# Antibody substitutions against a WYL domain-containing protein

The target was a WYL domain-containing protein from Asticcacaulis.

Target sequence: MAEAPQASSTRNVEHEQALCQAIIAGVQVILRYEDGKNERTFEPFAVYYTAKDRSRVSVSGVQVRDSAKPIGPSTPQAFDVAKITRITITSKKFKPDPRFTPTDRLYANGIICYAKV

Starting antibody Fv, numbered sequentially along each chain: VH: QVQLVQSGAEVKKPGASVKVSCKASGYTFTKRPIHWVRQAPGQGLEWMGTISPKYNFANYAQKFQGRVSMTRDTSTSTVYMELSSLRYEDTAVYYCARGPDYPEGKYTGGQFFALAYWGQGTLVTVSS VL: QSVLTQPASVSGSPGQSITISCTGTSSDVGNLDFVSWYQQHPGKAPKLMIYEVSKRPSGVSSRFSGSKSGNTASLTISGLQAEDEADYYCFSIVQGEGGVFGGGTKLTVL

Predicted structure:
């Protein structure tokens, strides 16, 4: 089955909105990325532009679990939102990692939403 | 034509609950969040929360945490706002609202948090 | 709780320009470009006039413009007309709290 054009350059607006809702609520999400079937538990911090023309959007945060790997330490991650194939918004609250700040140079092309630290 | 049609006026006693409906039409219901906003007589607008019908997920304003529940029924394209433990100060007109349209490629994120289409409002009166 | 502060009232004469301010913090107005403005005539639902600080929806007169500087957003109405007499609200996202309206500004056209 040819799923979405998963390496699509077209923004996924529904996923961007869902991630912003999760960020505002301070809850974990579970996502699948690119061709992978593994589920990643993710604590999102910010949805932001990765191109000056606003054609690309990513989400930054902390991955706390990968279903294909042994339980291990949480890792900083960023995902191209267009390449996310599934999002589940959970009810599990988290506190944002204090290492994140909305003024980081990572967000130089603009920020759509971010978590209060 | 985007339309948001709300249920009729309600009169409730203090301590009761009220559930207001908002039926959406003219667009794909699951693709757009719905916000709830209220306005007490002679007062300003107050944001209560938002629900994403696709994810059945709601954010609530802190003031209403624990008293408000937002749900949806995708088969009828309807969202619901239920407010419990009603007080006299909950007397207000309750609105549902949706963000503006956007052409493909012109979404900027801020359209999620703007309120372009409004229901007609539902007066809820809390009275003994 | 976070508040977006608006003047309670402003007034102007037909043909003049007026500005309504909306002051918040870095976490709602300063760091985000999501301020929107609503006009409300008595007995009616609000109407979106400006979103994303300065964008006008289709069908809104170019007499309405929006801007921000620091933590203050502004709605400017040029060429005031009698029909502009209404209540005006700003709205933004407050980080950690969700959406917040300003207290509203009554515009009187004298």
């Amino acid at each position: 089955m040819a799923e979405a054009p998963q390496a699509s350059s077209t923004r996924n607006v529904e996923h961007e909105q869902a991630l912003c809702q999760a960020i505002i609520a301070g809850v974990q999400v579970i996502l699948r990325y690119e061709d992978g079937k593994n589920e990643r538990t993710f604590e999102p911090f910010a949805v932001y532009y990765t191109a000056k023309d606003r054609s690309r959007v990513s989400v930054s945060g902390v991955q706390v679990r990968d279903s294909a790997k042994p339980i291990g330490p949480s890792t900083p991650q960023a995902f191209d939102v267009a390449k996310i194939t599934r999002i589940t918004i959970t009810s599990k609250k988290f506190k944002p990692d204090p290492r994140f700040t909305p003024t980081d140079r990572l967000y130089a092309n603009g920020i759509i939403c971010y978590a209060k630290v | 034509q985007v339309q948001l049609v709300q249920s009729g006026a309600e009169v409730k006693k203090p301590g009761a609950s009220v559930k207001v409906s908002c039926k959406a039409s003219g667009y794909t219901f699951t693709k757009r969040p719905i916000h709830w906003v209220r306005q007490a007589p002679g007062q300003g607008l107050e944001w209560m929360g938002t629900i994403s019908p696709k994810y059945n997920f709601a954010n609530y304003a802190q003031k209403f945490q624990g008293r408000v529940s937002m749900t949806r029924d995708t088969s009828t394209s309807t969202v619901y706002m239920e407010l419990s433990s009603l007080r006299y100060e909950d007397t207000a007109v309750y609105y549902c609202a949706r963000g503006p349209d956007y052409p493909e490629g012109k979404y900027t994120g801020g359209q999620f948090f703007a309120l372009a289409y409004w229901g007609q409002g539902t007066l809820v009166t809390v009275s003994s | 709780q976070s508040v977006l502060t608006q003047p309670a009232s402003v007034s102007g004469s037909p043909g003049q320009s007026i500005t309504i301010s909306c002051t918040g913090t870095s976490s709602d107005v300063g760091n985000l470009d999501f301020v929107s403005w609503y006009q409300q005539h008595p007995g009616k639902a609000p109407k979106l006039m400006i979103y994303e600080v300065s964008k006008r929806p289709s069908g809104v007169s170019s007499r309405f413009s929006g801007s921000k500087s620091g933590n203050t957003a502004s709605l400017t109405i040029s060429g005031l007309q009698a029909e502009d007499e209404a209540d005006y609200y700003c709205f933004s996202i407050v980080q950690g709290e969700g959406g917040v309206f300003g207290g509203g500004t009554k515009l009187t056209v004298l």

All structures and outcomes described here were predicted by computation, and none was measured.

## Heavy F113->W and light I93->F

With heavy F113->W in CDR-H3 and light I93->F in CDR-L3, the modelled interface improved. Tryptophan preserved the packing against helical I24 of the target, and light F93 settled against the same residue, which isoleucine had only grazed. Larger aromatics probably covered this hydrophobic spot better, although their contributions could not be separated. Both were kept.

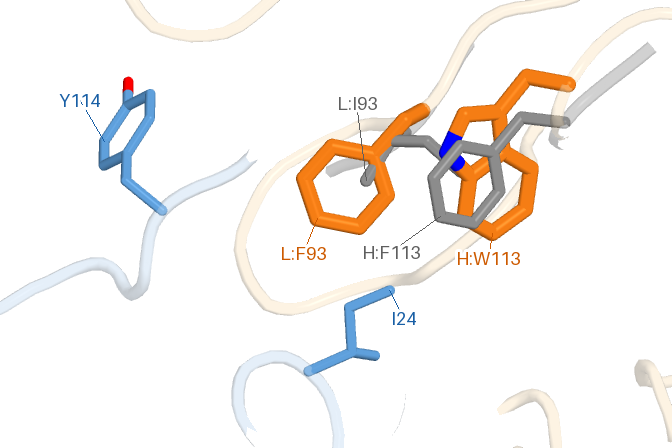
Heavy F113->W and light I93->F near target I24 and Y114, with old side chains gray, new ones orange and target residues blue. The close-ups each come from a single predicted structure, whose polar contacts are dashed; some don't hold up in repeat predictions, and the text doesn't count them.

## Heavy E104->D and Y117->E

The CDR-H3 pair heavy E104->D and Y117->E improved the modelled interface, and both were carried forward. E104 had brushed target R11, but neither new residue, nor the old Y117, held a steady contact. The pose shifted, and heavy W113 gained a hydrogen bond to target Q17 while other contacts lapsed. The contacts offered no direct explanation.

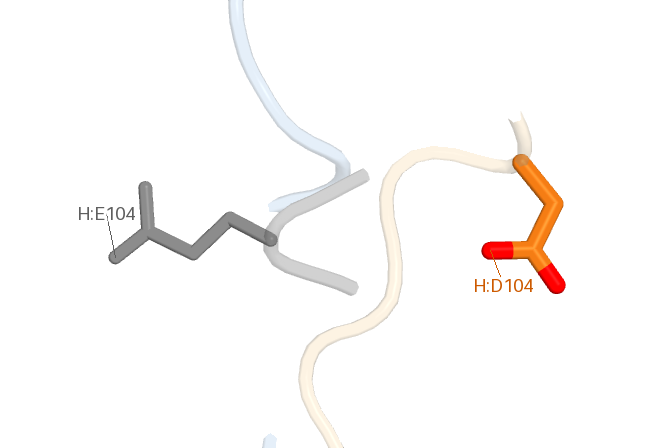
Heavy E104->D, with the old binder overlaid on the new pose and no target residue near enough to draw.

## Light G96->L

Light G96->L, in CDR-L3, made the modelled interface deteriorate sharply and was discarded. Glycine had scarcely reached target K116, whereas leucine pressed against both K116 and Y114. Despite this added contact, the loop may have needed glycine's small size or backbone freedom.

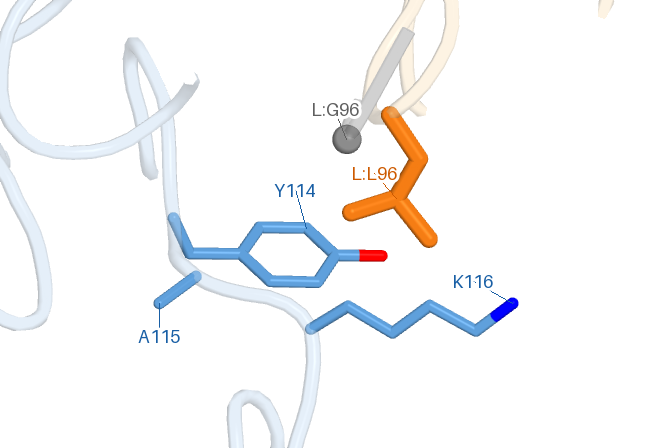
Light G96->L beside target Y114, A115 and K116.

## Heavy T30->H and light Q95->M

When heavy T30->H in CDR-H1 accompanied light Q95->M in CDR-L3, the modelled interface deteriorated greatly, and neither was kept. Histidine just reached target E14 from a previously uninvolved position. Methionine retained glutamine's packing on target C113 and Y114 but lost its hydrogen bonds to the backbone of I112 and Y114, a plausible though unisolated cause.

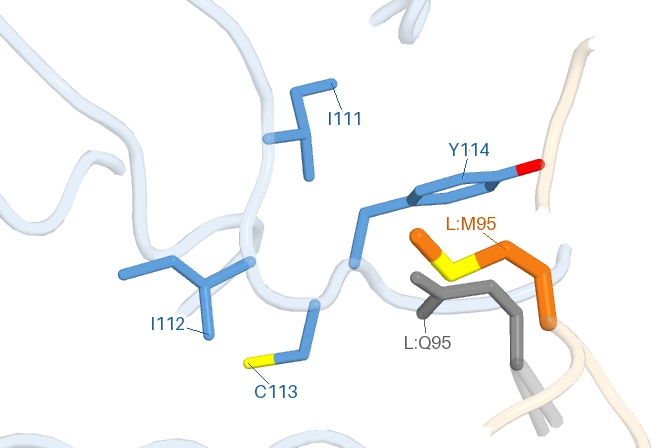
Light Q95->M beside target I112, C113 and Y114.

## Heavy S52->I

The modelled interface deteriorated with heavy S52->I in CDR-H2, so serine stayed. Its hydrogen bond to Q21 on the target helix became a packing contact, and heavy N59 stopped packing on that glutamine. Isoleucine apparently gave too little in exchange.

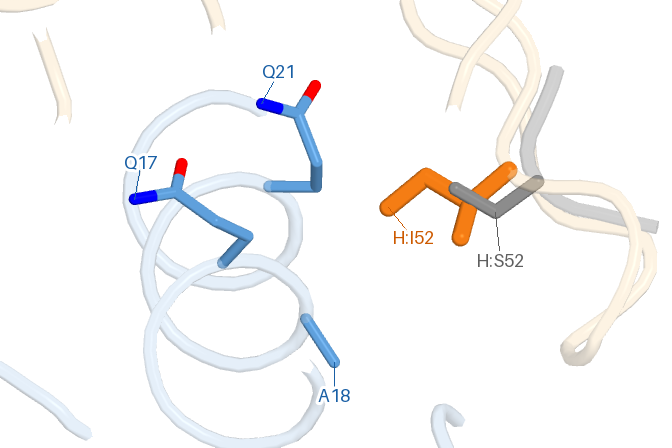
Heavy S52->I beside target Q17, A18 and Q21.

## Heavy F112->Y and light F93->I

Combining heavy F112->Y in CDR-H3 with the reversion light F93->I caused the modelled interface to deteriorate. Tyrosine packed on target Q17 and Q21 as phenylalanine had, but light I93 lost the contacts with target I24 and C113, and the pose shifted. This was consistent with a useful ring at light 93, though the added hydroxyl could also have mattered. Both were dropped.

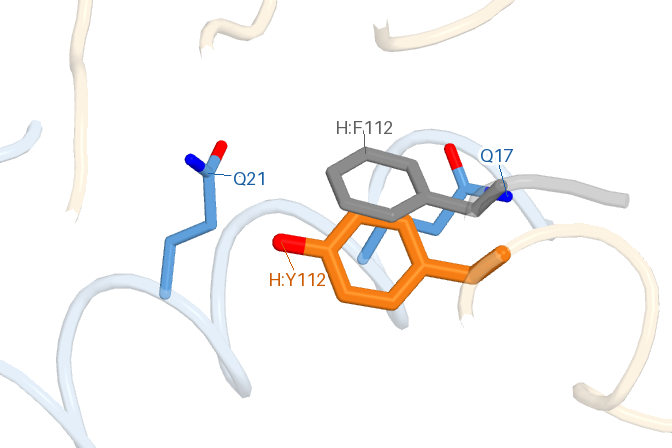
Heavy F112->Y beside target Q17 and Q21.

## Heavy Y55->I

Heavy Y55->I, in CDR-H2, brought a large deterioration of the modelled interface and was rejected. Tyrosine had spanned target A18 in the helix and I89 in a strand; isoleucine, in a shifted pose, reached only A18. Hydrophobic character without the ring's reach was apparently insufficient.

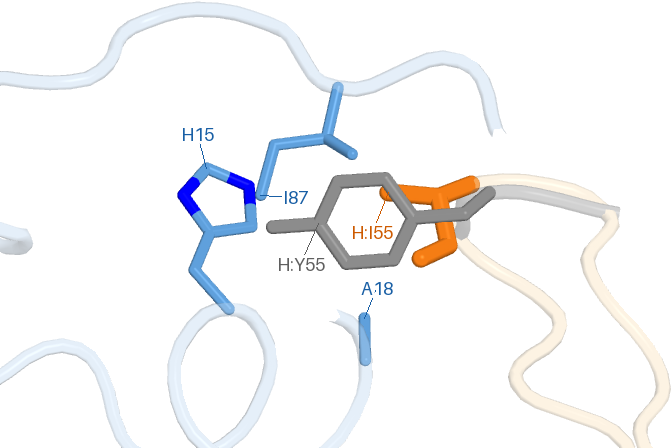
Heavy Y55->I near target H15, A18 and I87, with the old binder overlaid on the new pose.

## Heavy N59->E and T108->I

After heavy N59->E in CDR-H2 and T108->I in CDR-H3, the modelled interface deteriorated severely, and both were abandoned. N59 had hydrogen-bonded to the backbone and side chain of target Q21 and packed on I24, while T108 had only skimmed V13. Glutamate lacks asparagine's side-chain donor, but the complex could not be placed reliably, leaving the cause open.

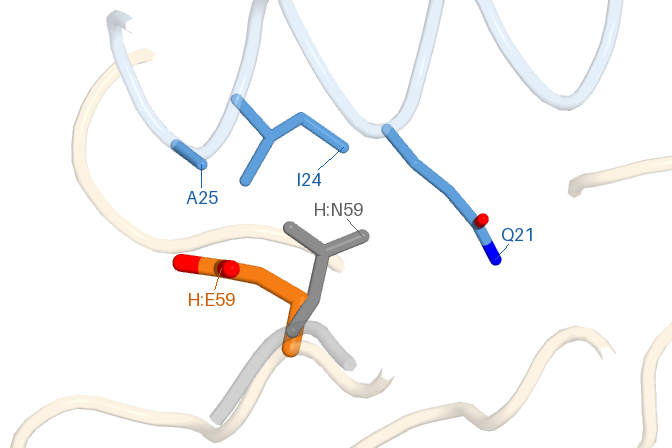
Heavy N59->E near target Q21, I24 and A25.

## Heavy S52->L

Heavy S52->L improved the modelled interface, and this became the best design so far. Leucine exchanged serine's hydrogen bond for packing on both target A18 and Q21. As the pose shifted, heavy Y55 gained a hydrogen bond to the target E14 backbone and heavy K54 lost its salt bridge to E14. Since isoleucine had fared differently, shape probably mattered: leucine branches farther from the backbone.

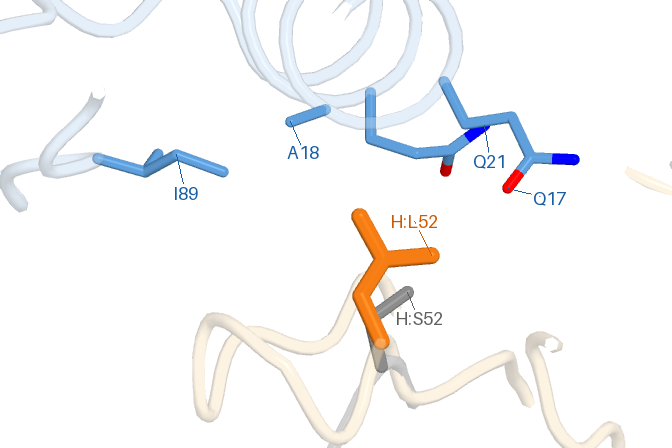
Heavy S52->L among target Q17, A18, Q21 and I89.

## Heavy P33->Q and D104->T

The modelled interface deteriorated when heavy P33->Q in CDR-H1 was paired with D104->T, and neither was retained. Glutamine kept proline's packing on target Q17 and added a hydrogen bond to Q21; position 104 still made no steady contact. However, the pose moved and heavy Y55 lost its bonds to the target backbone at E14 and H15, perhaps outweighing the gain.

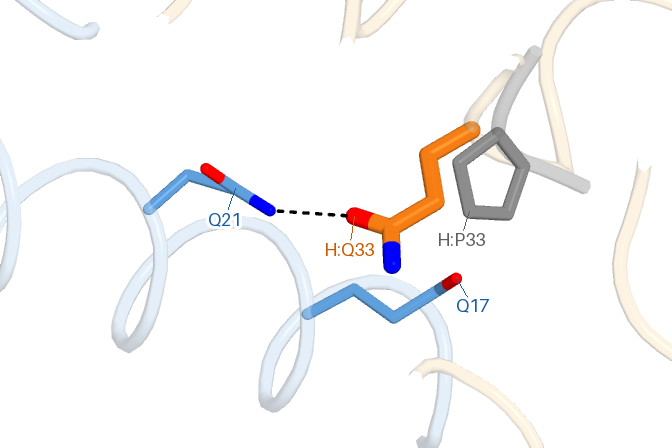
Heavy P33->Q beside target Q17 and Q21.

## Heavy F57->S and D104->P

Heavy F57->S in CDR-H2, together with D104->P, left the modelled interface much worse, and both were set aside. The ring had packed on target Q21 and I89, whereas serine offered only a backbone hydrogen bond to Q21. Lost hydrophobic cover was a likely cost, although proline, itself away from the target, might have constrained CDR-H3.

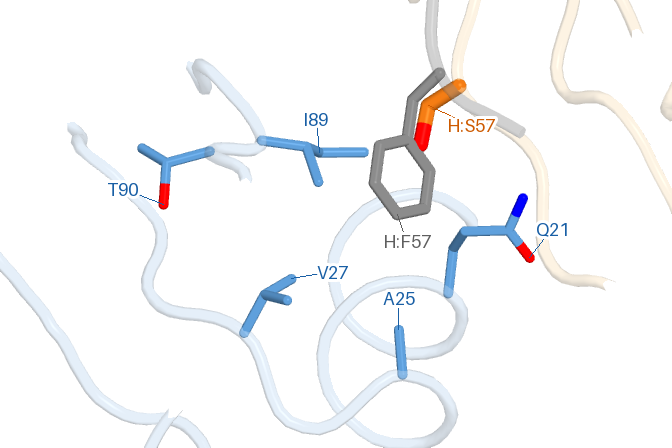
Heavy F57->S near target Q21, A25, V27 and I89.

## Heavy L52->R and Y107->W

With heavy L52->R and, in CDR-H3, Y107->W, the modelled interface deteriorated steeply, so both were discarded. Leucine had rested on target A18 and Q21, and tyrosine on V13 and Q17. No dependable binding arrangement emerged for the new design. Added charge or bulk may have been responsible, but neither substitution could be singled out.

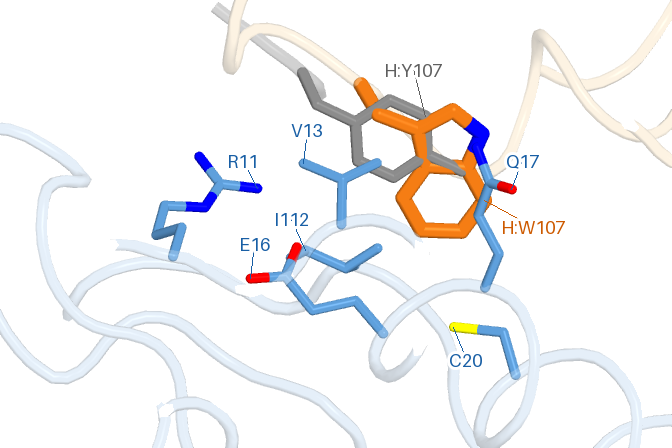
Heavy Y107->W near target R11, V13 and Q17.

## Heavy K31->R and N59->L

A deterioration of the modelled interface followed heavy K31->R in CDR-H1 and N59->L, and neither was adopted. Arginine turned packing on target E14 into a salt bridge. Leucine packed on target Q21 and I24 but forfeited asparagine's hydrogen bonds to Q21, and the pose shifted. The new charge pair apparently did not compensate.

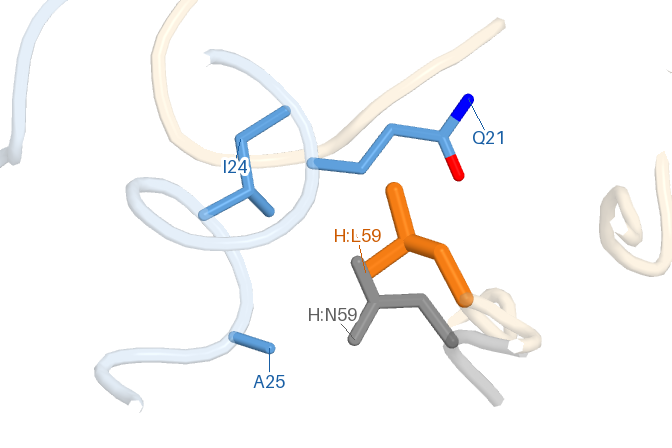
Heavy N59->L beside target Q21, I24 and A25.

## Heavy Y107->V

On its own, heavy Y107->V made the modelled interface deteriorate, and tyrosine was retained. Valine preserved the backbone hydrogen bond to target R11 and the packing on V13, but fell short of Q17. The pose shifted and heavy Y55 lost its bonds to the target backbone, suggesting that the longer side chain helped position the helix.

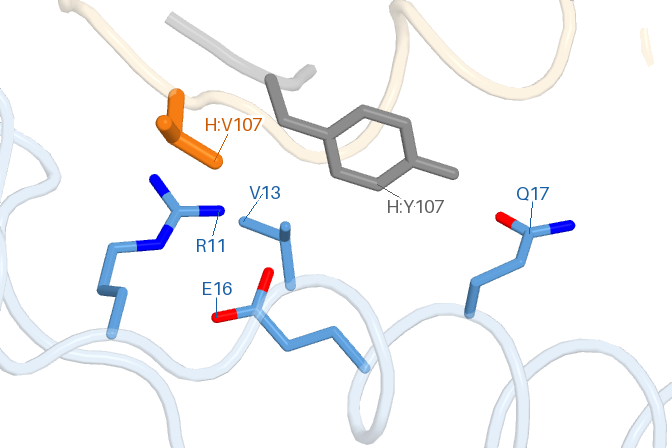
Heavy Y107->V beside target R11, V13 and Q17.

## Heavy F57->S and Y107->S

The modelled interface deteriorated strongly with heavy F57->S and Y107->S, and the pair was rejected. In a shifted pose, S57 bonded to target Q21 through its backbone and still contacted I89. S107 only grazed target R11 and V13, losing tyrosine's backbone bond and packing. Two serines probably could not replace the rings' broad surfaces.

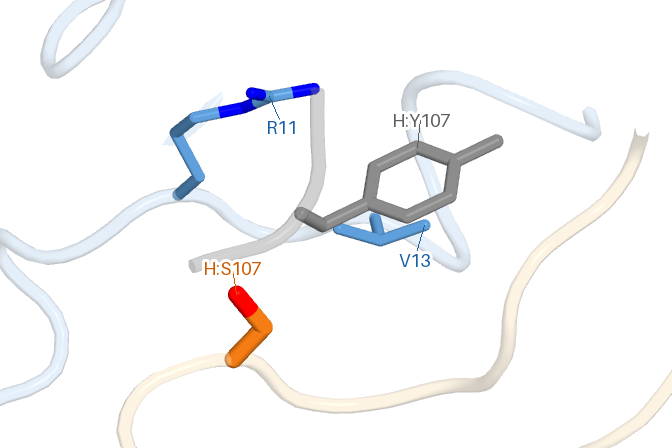
Heavy Y107->S near target R11 and V13, with the old binder overlaid on the new pose.

## Heavy F112->L

Heavy F112->L produced a marked deterioration of the modelled interface and was not kept. Phenylalanine had lain against target Q17 and Q21, while leucine made only glancing contact with C20 and Q21. Because tyrosine had preserved both contacts, a flat ring seemed to suit these glutamines.

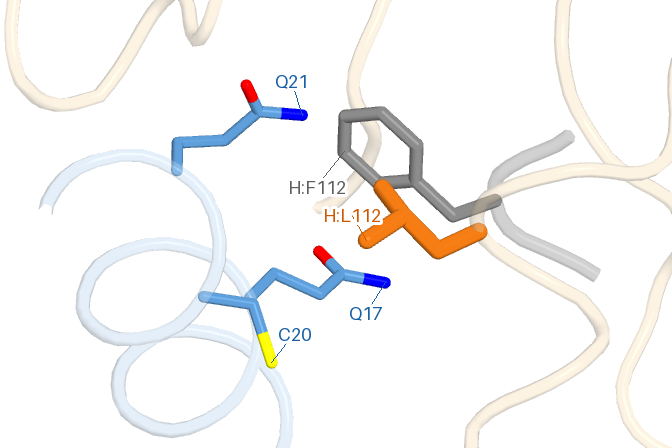
Heavy F112->L beside target Q17, C20 and Q21.

## The final design

The best design overall carried heavy S52->L, E104->D, F113->W and Y117->E with light I93->F. Its modelled interface was confidently predicted and greatly improved over the start.

Final sequence: VH: QVQLVQSGAEVKKPGASVKVSCKASGYTFTKRPIHWVRQAPGQGLEWMGTILPKYNFANYAQKFQGRVSMTRDTSTSTVYMELSSLRYEDTAVYYCARGPDYPDGKYTGGQFWALAEWGQGTLVTVSS VL: QSVLTQPASVSGSPGQSITISCTGTSSDVGNLDFVSWYQQHPGKAPKLMIYEVSKRPSGVSSRFSGSKSGNTASLTISGLQAEDEADYYCFSFVQGEGGVFGGGTKLTVL

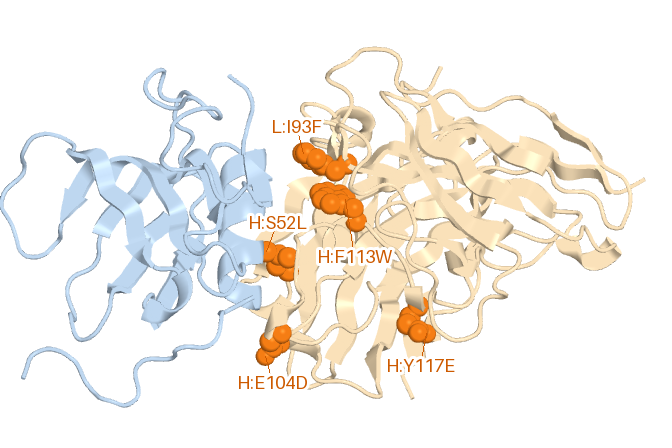
The final complex, with the target pale blue, the binder pale orange and substituted side chains as orange spheres.

## What the predictions favor

The predictions favored broad packing along the target helix from V13 to I24. Single substitutions supported aromatics at heavy 55, bridging target A18 and I89; at heavy 107, covering V13 and Q17; and at heavy 112, against Q17 and Q21. At heavy 52, leucine was preferred to serine and isoleucine, and at light 96, glycine to leucine.

Paired substitutions pointed less firmly to rings at heavy 57, heavy 113 and light 93, and to amides at heavy 59 and light 95 for bonding to target Q21 and the Y114 backbone. The predictions argued against shrinking the aromatics, removing those amides or crowding light 96, and an extra hydrogen bond or salt bridge did not ensure a better modelled interface.